Side chains at the interface of a minibinder and a transcriptional regulator

The target was a transcriptional regulator, or possibly one domain of it: MPSRPQHPAPTPRDVSGADAEDLALYREKFRRRLPESLDELRGPTHGVVGLPLHMAWSGMTSYDLGKPRQRIGLYRTVLHEGLHDDLPRYLNQDLLLHLWPVLRTLVGRTVRTVWEDAFPQLASRTRAAA

The starting binder was a 70-residue miniprotein: QSEDEYLDELARQMGQYIPGVAEVARRKLRRAAAEAAAAGVDPNDEDAVLERLWQAFLDLVDEVERRRQQ

Backbone model:
């Protein structure tokens, strides 16, 4: 999306080097949080999960993994707010891979890009036709 | 990629996550995008648009769960 498709001049709509610097800092923040490999992600697949305040400040404080809405909400929240040590505690490799095709369209572009660049297994599940 | 093509792809992925909902998801997402535009949400503000689509997704999941309990 911008009106960037062309009719509109390509997307001259993007702005200055300050925005590029902000994006680079934002991307590095998520990169530093990544696990070394997906098999470190051994979080729960069942039951009710409570989140600490630093992840729950803008949303729910507990999530029931047996409910589809709450399960994907937990994963989106953890991907956006979780720190390096949180990710292995709350995410599970098999569940992350199962949810990723829909999650990747519902998380921010930076989160999606950082995770797919680091873990080709995630990227290969949803490759779009060019 | 146009906004309509993006929303169609998202609806298709939702239909894989919750079988049978792709067409309903398509309509709900297009309505959510239209409502965001009517409310003045900048379509280039990716986070603001995404939050609206996220809420539409959650509403769909809730509706599906209600229907399965009938």
């Amino acid at each position: 999306m911008p009106s960037r498709p062309q009719h509109p001049a390509p997307t001259p709509r993007d702005v200055s080097g300050a925005d590029a610097e902000d994006l680079a800092l934002y991307r590095e923040k998520f990169r530093r949080r990544l696990p070394e490999s997906l098999d470190e992600l051994r979080g729960p697949t069942h039951g009710v999960v409570g989140l600490p305040l630093h992840m729950a400040w803008s949303g729910m404080t507990s999530y029931d993994l047996g409910k589809p809405r709450q399960r994907i909400g937990l994963y989106r929240t953890v991907l956006h707010e979780g720190l390096h040590d949180d990710l292995p505690r709350y995410l599970n490799q098999d569940l992350l891979l199962h949810l990723w095709p829909v999650l990747r369209t519902l998380v921010g572009r930076t989160v999606r890009t950082v995770w797919e660049d680091a873990f080709p297994q995630l990227a290969s599940r949803t490759r779009a036709a060019a | 990629q146009s906004e309509d093509e993006y929303l169609d792809e998202l609806a298709r992925q939702m239909g894989q996550y919750i079988p049978g909902v792709a067409e309903v998801a398509r309509r709900k997402l297009r309505r959510a995008a239209a409502e965001a535009a009517a409310a003045g949400v900048d379509p280039n503000d990716e986070d603001a648009v995404l939050e609206r689509l996220w809420q539409a997704f959650l509403d769909l999941v809730d509706e599906v769960e209600r229907r399965r309990q009938q």

The site was a largely helical patch, where the target's Ile72, Val102 and Leu106 formed a hydrophobic centre bordered by Pro68, Thr105 and several arginines. The binder's third helix covered that centre with Trp54 and Phe57, while its first helix contributed Tyr6, Leu10, Gln13 and Tyr17. Every structure and binding outcome here was computed, and nothing was measured. Each variant was ranked against its parent, the best design up to that step.

Step 1 mutated the binder's proline 43 to glycine, and binding was predicted to be poorer. Pro43 sat in a loop with no steady target contact, yet the variant could not be placed reliably on the target. Proline restricts the backbone and glycine frees it, so loop stiffness may have mattered. The parent stayed.

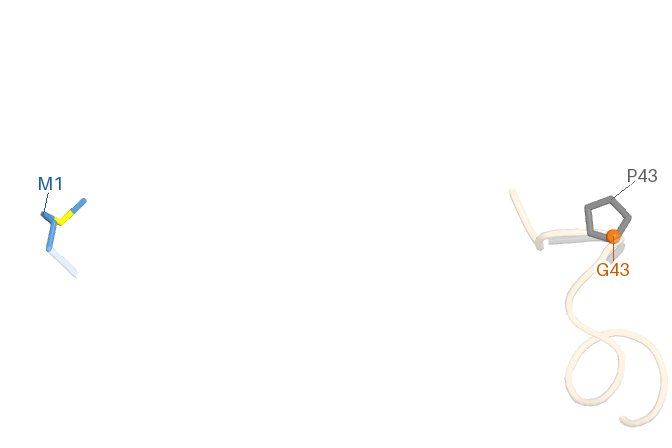
Proline 43 to glycine, with the old side chain in gray, the new one in orange and the target's Met1 in blue. Throughout, dashed lines are the polar contacts of just the one model drawn; the text follows the consensus of the predictions, so the two can differ.

In step 2, changing methionine 14 to tyrosine and leucine 50 to asparagine was expected to make little difference to binding. On the first helix, Met14 had only grazed the target's Val102, whereas Tyr14 packed against it and hydrogen bonded to Thr105. On the third, Asn50 traded leucine's packing against target Leu106 and Val107 for a hydrogen bond to the Val107 backbone. The pose shifted, and binder Tyr6 and Leu10 lost contacts. Gains and losses plausibly cancelled, and neither mutation was kept.

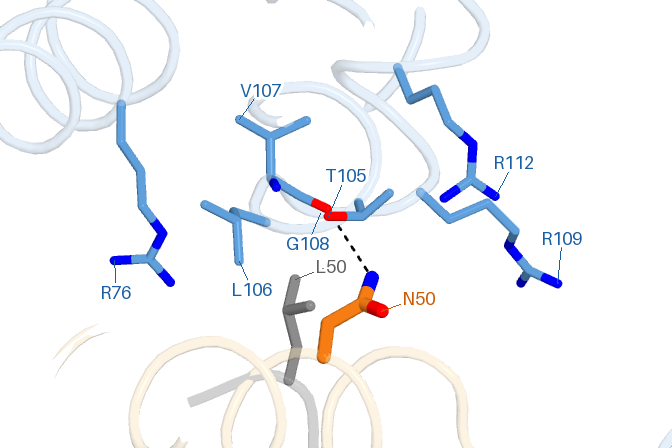
Leucine 50 to asparagine, with target residues including Leu106 and Val107.

Given phenylalanine 57 to isoleucine, the step 3 variant was expected to bind less well than the parent, and it was dropped. Phe57 had rested on the target's Ile72, Val102 and Leu106. No dependable pose emerged for isoleucine, but a smaller, branched side chain probably could not cover that surface as the ring had.

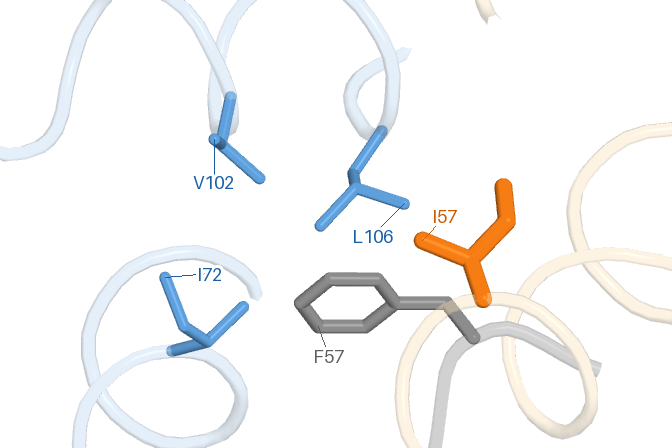
Phenylalanine 57 to isoleucine, with target Ile72, Val102 and Leu106.

When step 4 changed glutamate 3 to aspartate, predicted binding was comparable. Neither residue engaged the target steadily from this end of the first helix, and the charge was conserved. Binder Glu46 gained packing against target Gly108, but the parent was retained.

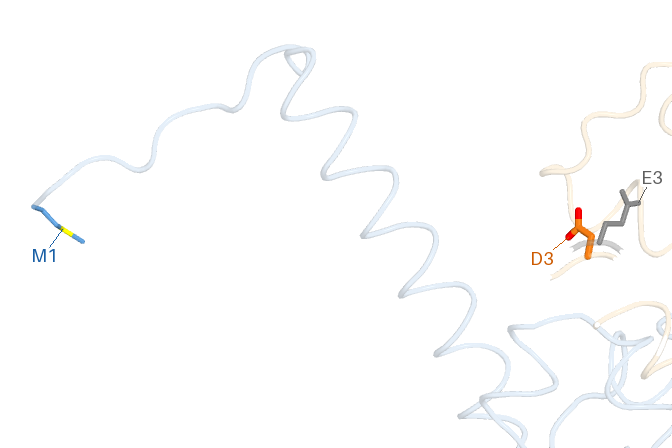
Glutamate 3 to aspartate, with target Met1.

Step 5 added glutamine 13 to phenylalanine and aspartate 62 to glutamine, which were predicted to weaken binding. Gln13 had lain against the target's Pro101, and Asp62 had formed a salt bridge with its Arg69. Neutral glutamine cannot replace that charge pairing, although either mutation could have been responsible and the new pose was uncertain. Both were discarded.

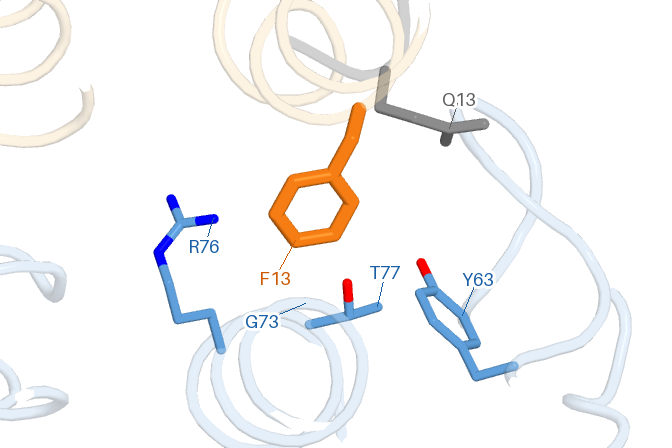
Glutamine 13 to phenylalanine, with the old binder overlaid on the new pose near target Tyr63, Gly73, Arg76 and Thr77.

With glutamine 13 to arginine and phenylalanine 57 to isoleucine, the step 6 variant was expected to fall short of the parent in binding. It had no trustworthy pose and was set aside. Removing Phe57 from the hydrophobic centre had already been unfavorable alone, so this result said little about arginine.

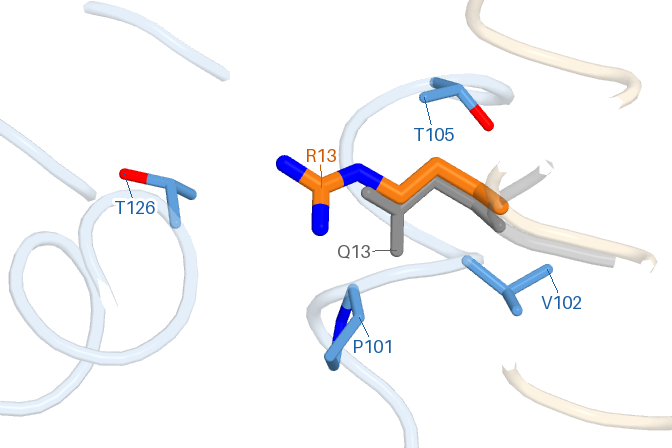
Glutamine 13 to arginine, with target Pro101, Val102, Thr105 and Thr126.

Step 7 changed tyrosine 17 to methionine and tryptophan 54 to aspartate, and modelled binding was poorer. Tyr17 had hydrogen bonded to the target's Pro68 backbone and touched Ile72, Leu99 and Val102, while Trp54 had covered target Ile72, Gly73, Arg76 and Leu106. Removing both rings and bringing a charge to a hydrophobic surface probably explained the lack of a clear pose. The parent stood.

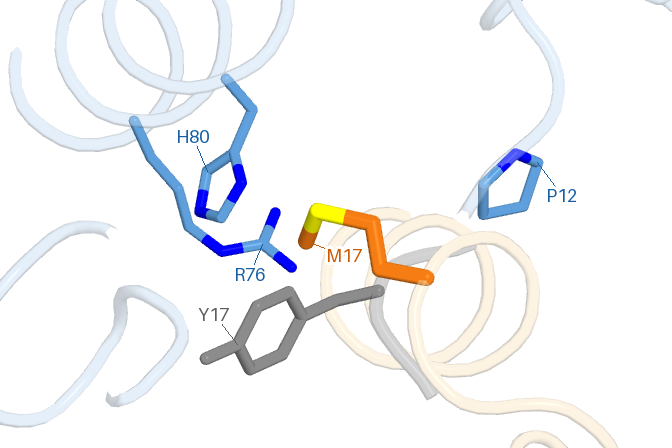
Tyrosine 17 to methionine, with the old binder overlaid on the new pose near target Pro12, Arg76 and His80.

Mutating leucine 10 to phenylalanine in step 8 was expected to make binding weaker, and the change was not kept. Leu10 had fitted against the target's Thr105 and Leu106. The variant's placement was unresolved, but the ring may have been too bulky for that space.

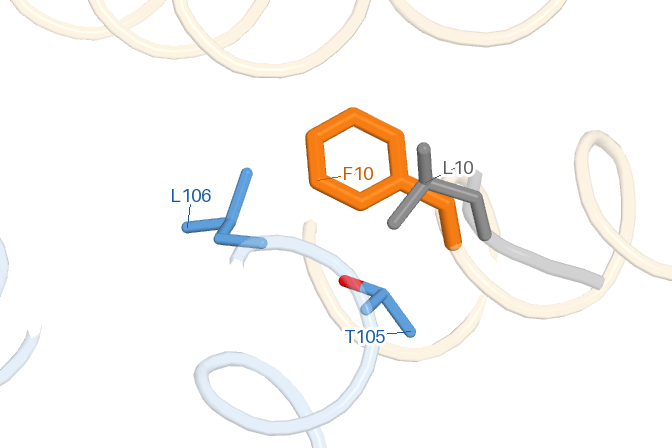
Leucine 10 to phenylalanine, with target Thr105 and Leu106.

Given tyrosine 17 to isoleucine and leucine 58 to phenylalanine, the step 9 variant was predicted to trail the parent in binding. Isoleucine has no hydroxyl to offer the target's Pro68 backbone, and phenylalanine added bulk where Leu58 had met target Arg69. Without a reliable pose or single mutations, these explanations could not be separated. Neither change went forward.

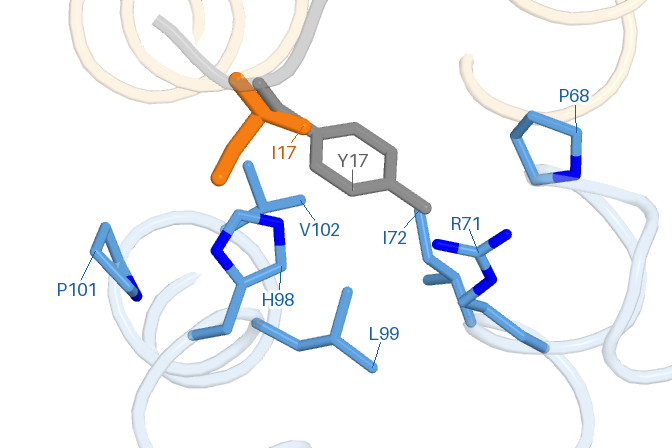
Tyrosine 17 to isoleucine, with target residues including Pro68, Ile72, Leu99 and Val102.

Once tyrosine 6 was changed to histidine in step 10, computed binding was poorer, so tyrosine stayed. Tyr6 had hydrogen bonded to the backbone of target Thr105. The shorter histidine may have been unable to reach, although its pose was too uncertain to tell.

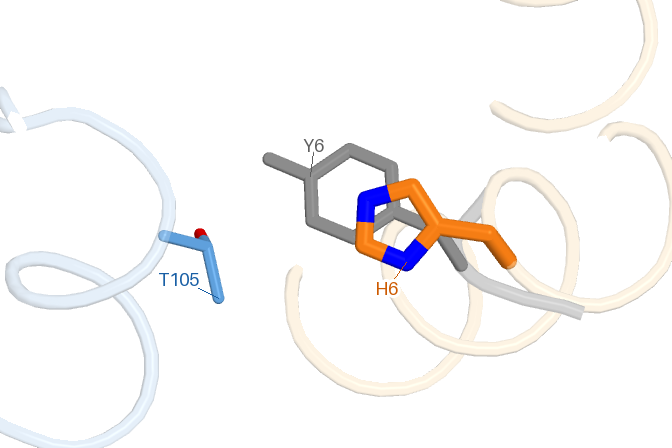
Tyrosine 6 to histidine, with target Thr105.

In step 11, combining tyrosine 17 to isoleucine with glutamate 46 to aspartate was predicted to loosen binding. Besides removing the Tyr17 ring, this shortened the third-helix acid that had packed against target Arg109 and formed a salt bridge with it. Aspartate keeps the charge but may have lacked the reach. No convincing pose resulted, and the pair was dropped.

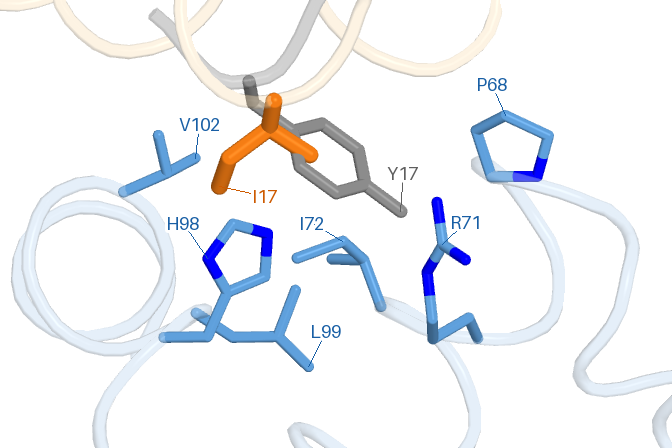
Tyrosine 17 to isoleucine, with target residues including Pro68, Arg71, Ile72 and Leu99.

Carrying glutamate 46 to aspartate and glutamate 51 to lysine, the step 12 variant was expected to bind less well than the parent. The two glutamates had paired with the target's Arg109 and Arg76, respectively. Lysine near arginine suggested repulsion, but the pose was undetermined and the mutation was not tested alone. Both glutamates stayed.

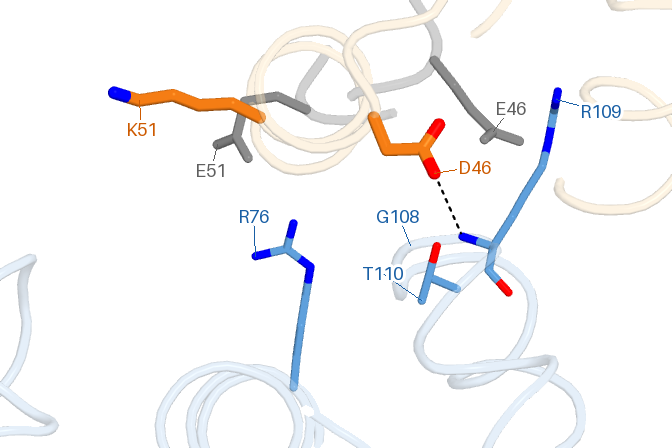
Glutamate 46 to aspartate and glutamate 51 to lysine, with target Arg76, Gly108, Arg109 and Thr110.

Step 13 mutated proline 43 to aspartate, and predicted binding was poorer. As with glycine, no settled pose emerged, and direct contacts offered no explanation. Two very different replacements giving the same result suggested that proline supported the loop's shape. It was retained.

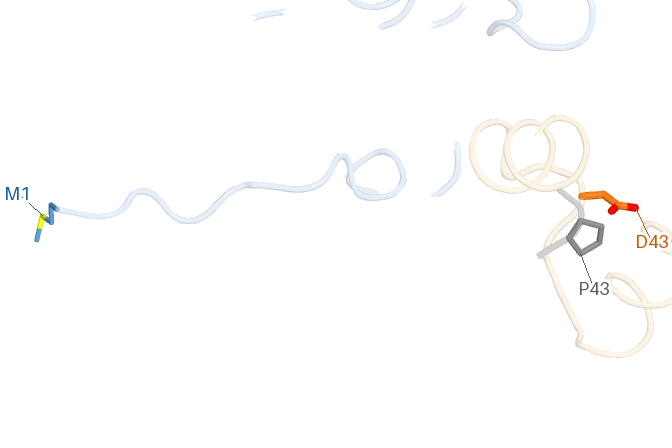
Proline 43 to aspartate, with target Met1.

Introducing tyrosine 17 to tryptophan and glutamate 46 to asparagine in step 14 was expected to weaken binding. Tryptophan is larger than tyrosine and lacks its hydroxyl for the target's Pro68, while asparagine has no charge for its Arg109. Either could have left the binder without a well-defined pose, and neither was kept.

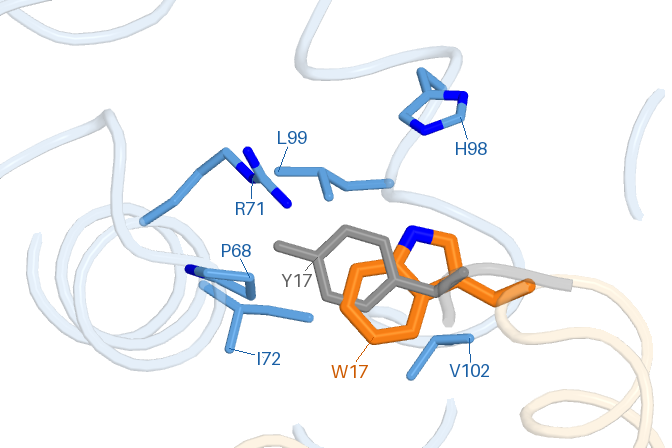
Tyrosine 17 to tryptophan, with target residues including Pro68, Ile72, Leu99 and Val102.

Given glutamine 1 to phenylalanine and glutamine 13 to tyrosine, the step 15 variant was predicted to fall below the parent in binding, and it was discarded. Its pose was doubtful. The terminal Gln1 had made no lasting contact, whereas Gln13 had touched target Pro101. Together with step 5, this hinted that aromatic rings suited position 13 poorly.

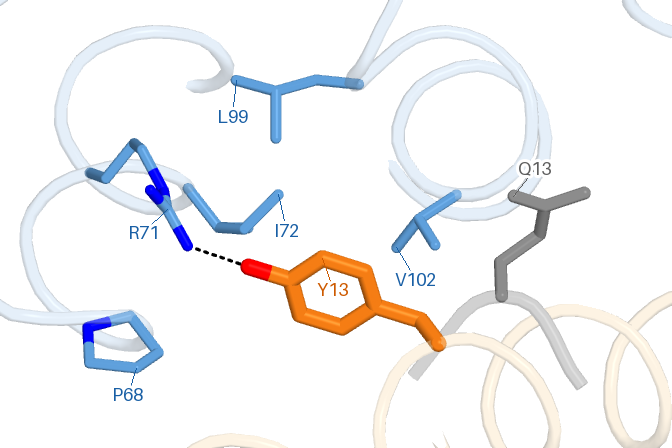
Glutamine 13 to tyrosine, with the old binder overlaid on the new pose near target Pro68, Arg71, Ile72, Leu99 and Val102.

Step 16 changed glutamine 13 to arginine and leucine 53 to valine, and predicted binding was better. Arg13 kept the contact with target Pro101, added Thr105 and hydrogen bonded to the Thr126 backbone, plausibly through its greater reach. On the third helix, Val53 brushed target Thr105 and Leu106, where leucine had made no steady contact.

The pose shifted, giving hydrogen bonds from binder Gln16 to the target's Ala129 backbone and from binder Tyr17 to its Arg71. Meanwhile, the binder's Tyr6 lost its hydrogen bond, and its Leu10 and Glu46 stopped packing against target Leu106 and Arg109, respectively. Neither mutation could be credited alone, and both entered the new parent.

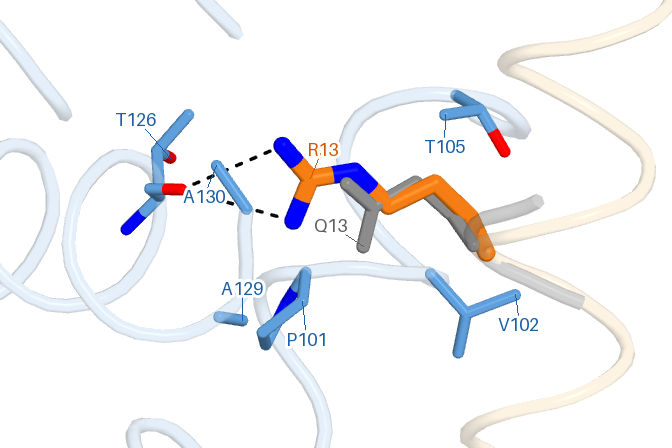
Glutamine 13 to arginine, with target residues including Pro101, Thr105, Thr126 and Ala129.

Adding leucine 60 to threonine in step 17 was expected to make binding tighter. Neither side chain at this third-helix position held a target contact, so the effect was presumably indirect, perhaps through packing within the binder. The pose moved, bringing binder Ile18 onto target Pro68. Binder Arg13 switched its hydrogen bond from the target's Thr126 backbone to that of Pro101 and left Thr105, while binder Tyr17 lost its bond to Arg71. This variant became the parent.

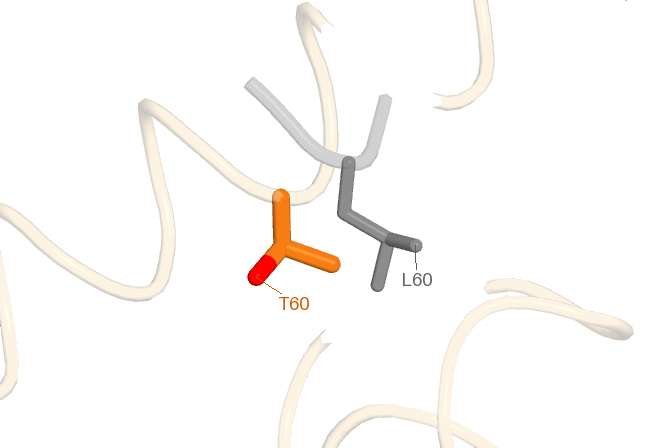
Leucine 60 to threonine, with no target residue close enough to be drawn.

With isoleucine 18 to tryptophan and leucine 58 to histidine, the step 18 variant was expected to fall far short of the parent in binding. From its loop, Trp18 touched target Arg69 as well as Pro68, and His58 met Arg69 as leucine had. The pose shifted, and binder Arg13 lost its bond to the Pro101 backbone. These contacts hardly explained so large a drop, though crowding around Arg69 was possible. Both mutations were rejected.

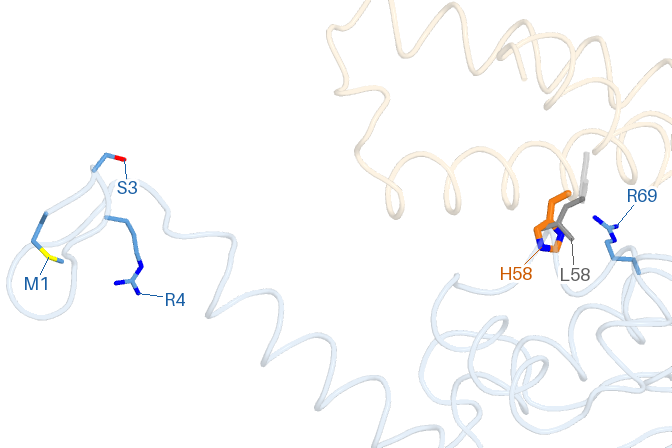
Leucine 58 to histidine, with target Met1, Ser3, Arg4 and Arg69.

When step 19 changed leucine 10 to valine and arginine 12 to leucine, modelled binding was better. Val10 still packed against target Thr105, while Leu12 gave up arginine's contact with target Ala130 and its hydrogen bond to the Ala129 backbone. Binder Tyr6 settled against Thr105 and regained its backbone bond, and binder Glu9 formed a salt bridge with target Arg104, although Arg13 lost its bond to Pro101. The pair may have let the first helix seat more comfortably, and both were kept.

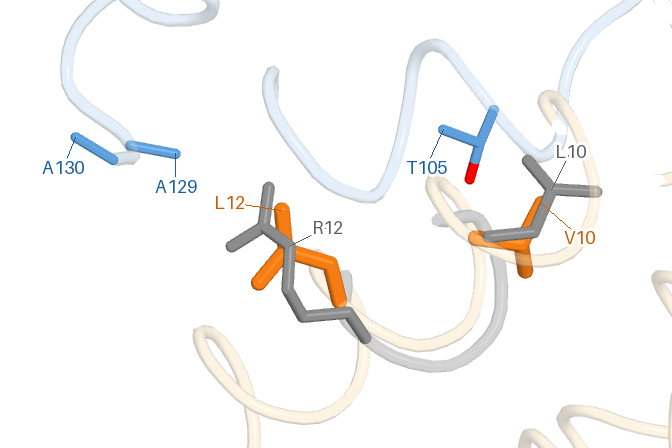
Leucine 10 to valine and arginine 12 to leucine, with target Thr105, Ala129 and Ala130.

The best design overall carried Val10, Leu12, Arg13, Val53 and Thr60, had a confidently modelled interface, and was predicted to bind far better than the start: QSEDEYLDEVALRMGQYIPGVAEVARRKLRRAAAEAAAAGVDPNDEDAVLERVWQAFLDTVDEVERRRQQ

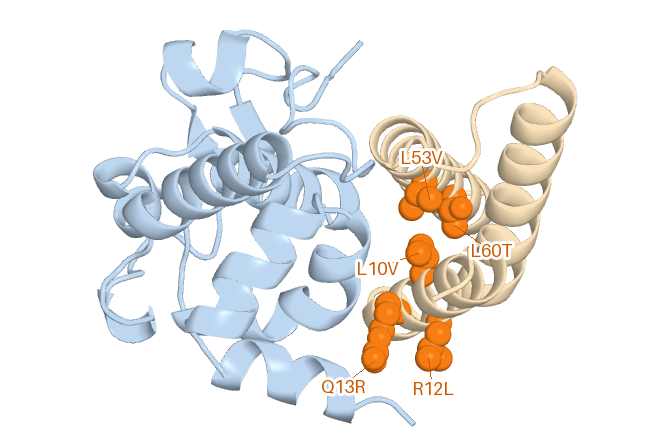
The final complex, with the target in pale blue, the binder in pale orange and side chains that differ from the start as orange spheres.

Against this target, the predictions favored an aromatic core of binder Tyr17, Trp54 and Phe57 over the hydrophobic patch around target Ile72 and Leu106, flanked by the binder's aliphatic Ile18, Leu50, Leu58 and Val61. They favored long hydrogen bond donors, with Tyr6, Arg13 and Tyr17 reaching the target backbone at Thr105, Thr126 and Pro68 in the final model. At the rim, the acidic Glu9, Glu46 and Asp62 met the target's Arg104, Arg109 and Arg69. The preferred design also had compact side chains at binder positions 10, 53 and 60.

The predictions disfavored replacing the binder's Pro43, shrinking Phe57 or Tyr6, and placing a ring at position 10. On the less direct evidence of paired mutations, they also favored keeping Tyr17, Trp54 and the acids facing the target's arginines, and avoiding aromatic rings at positions 13, 18 and 58.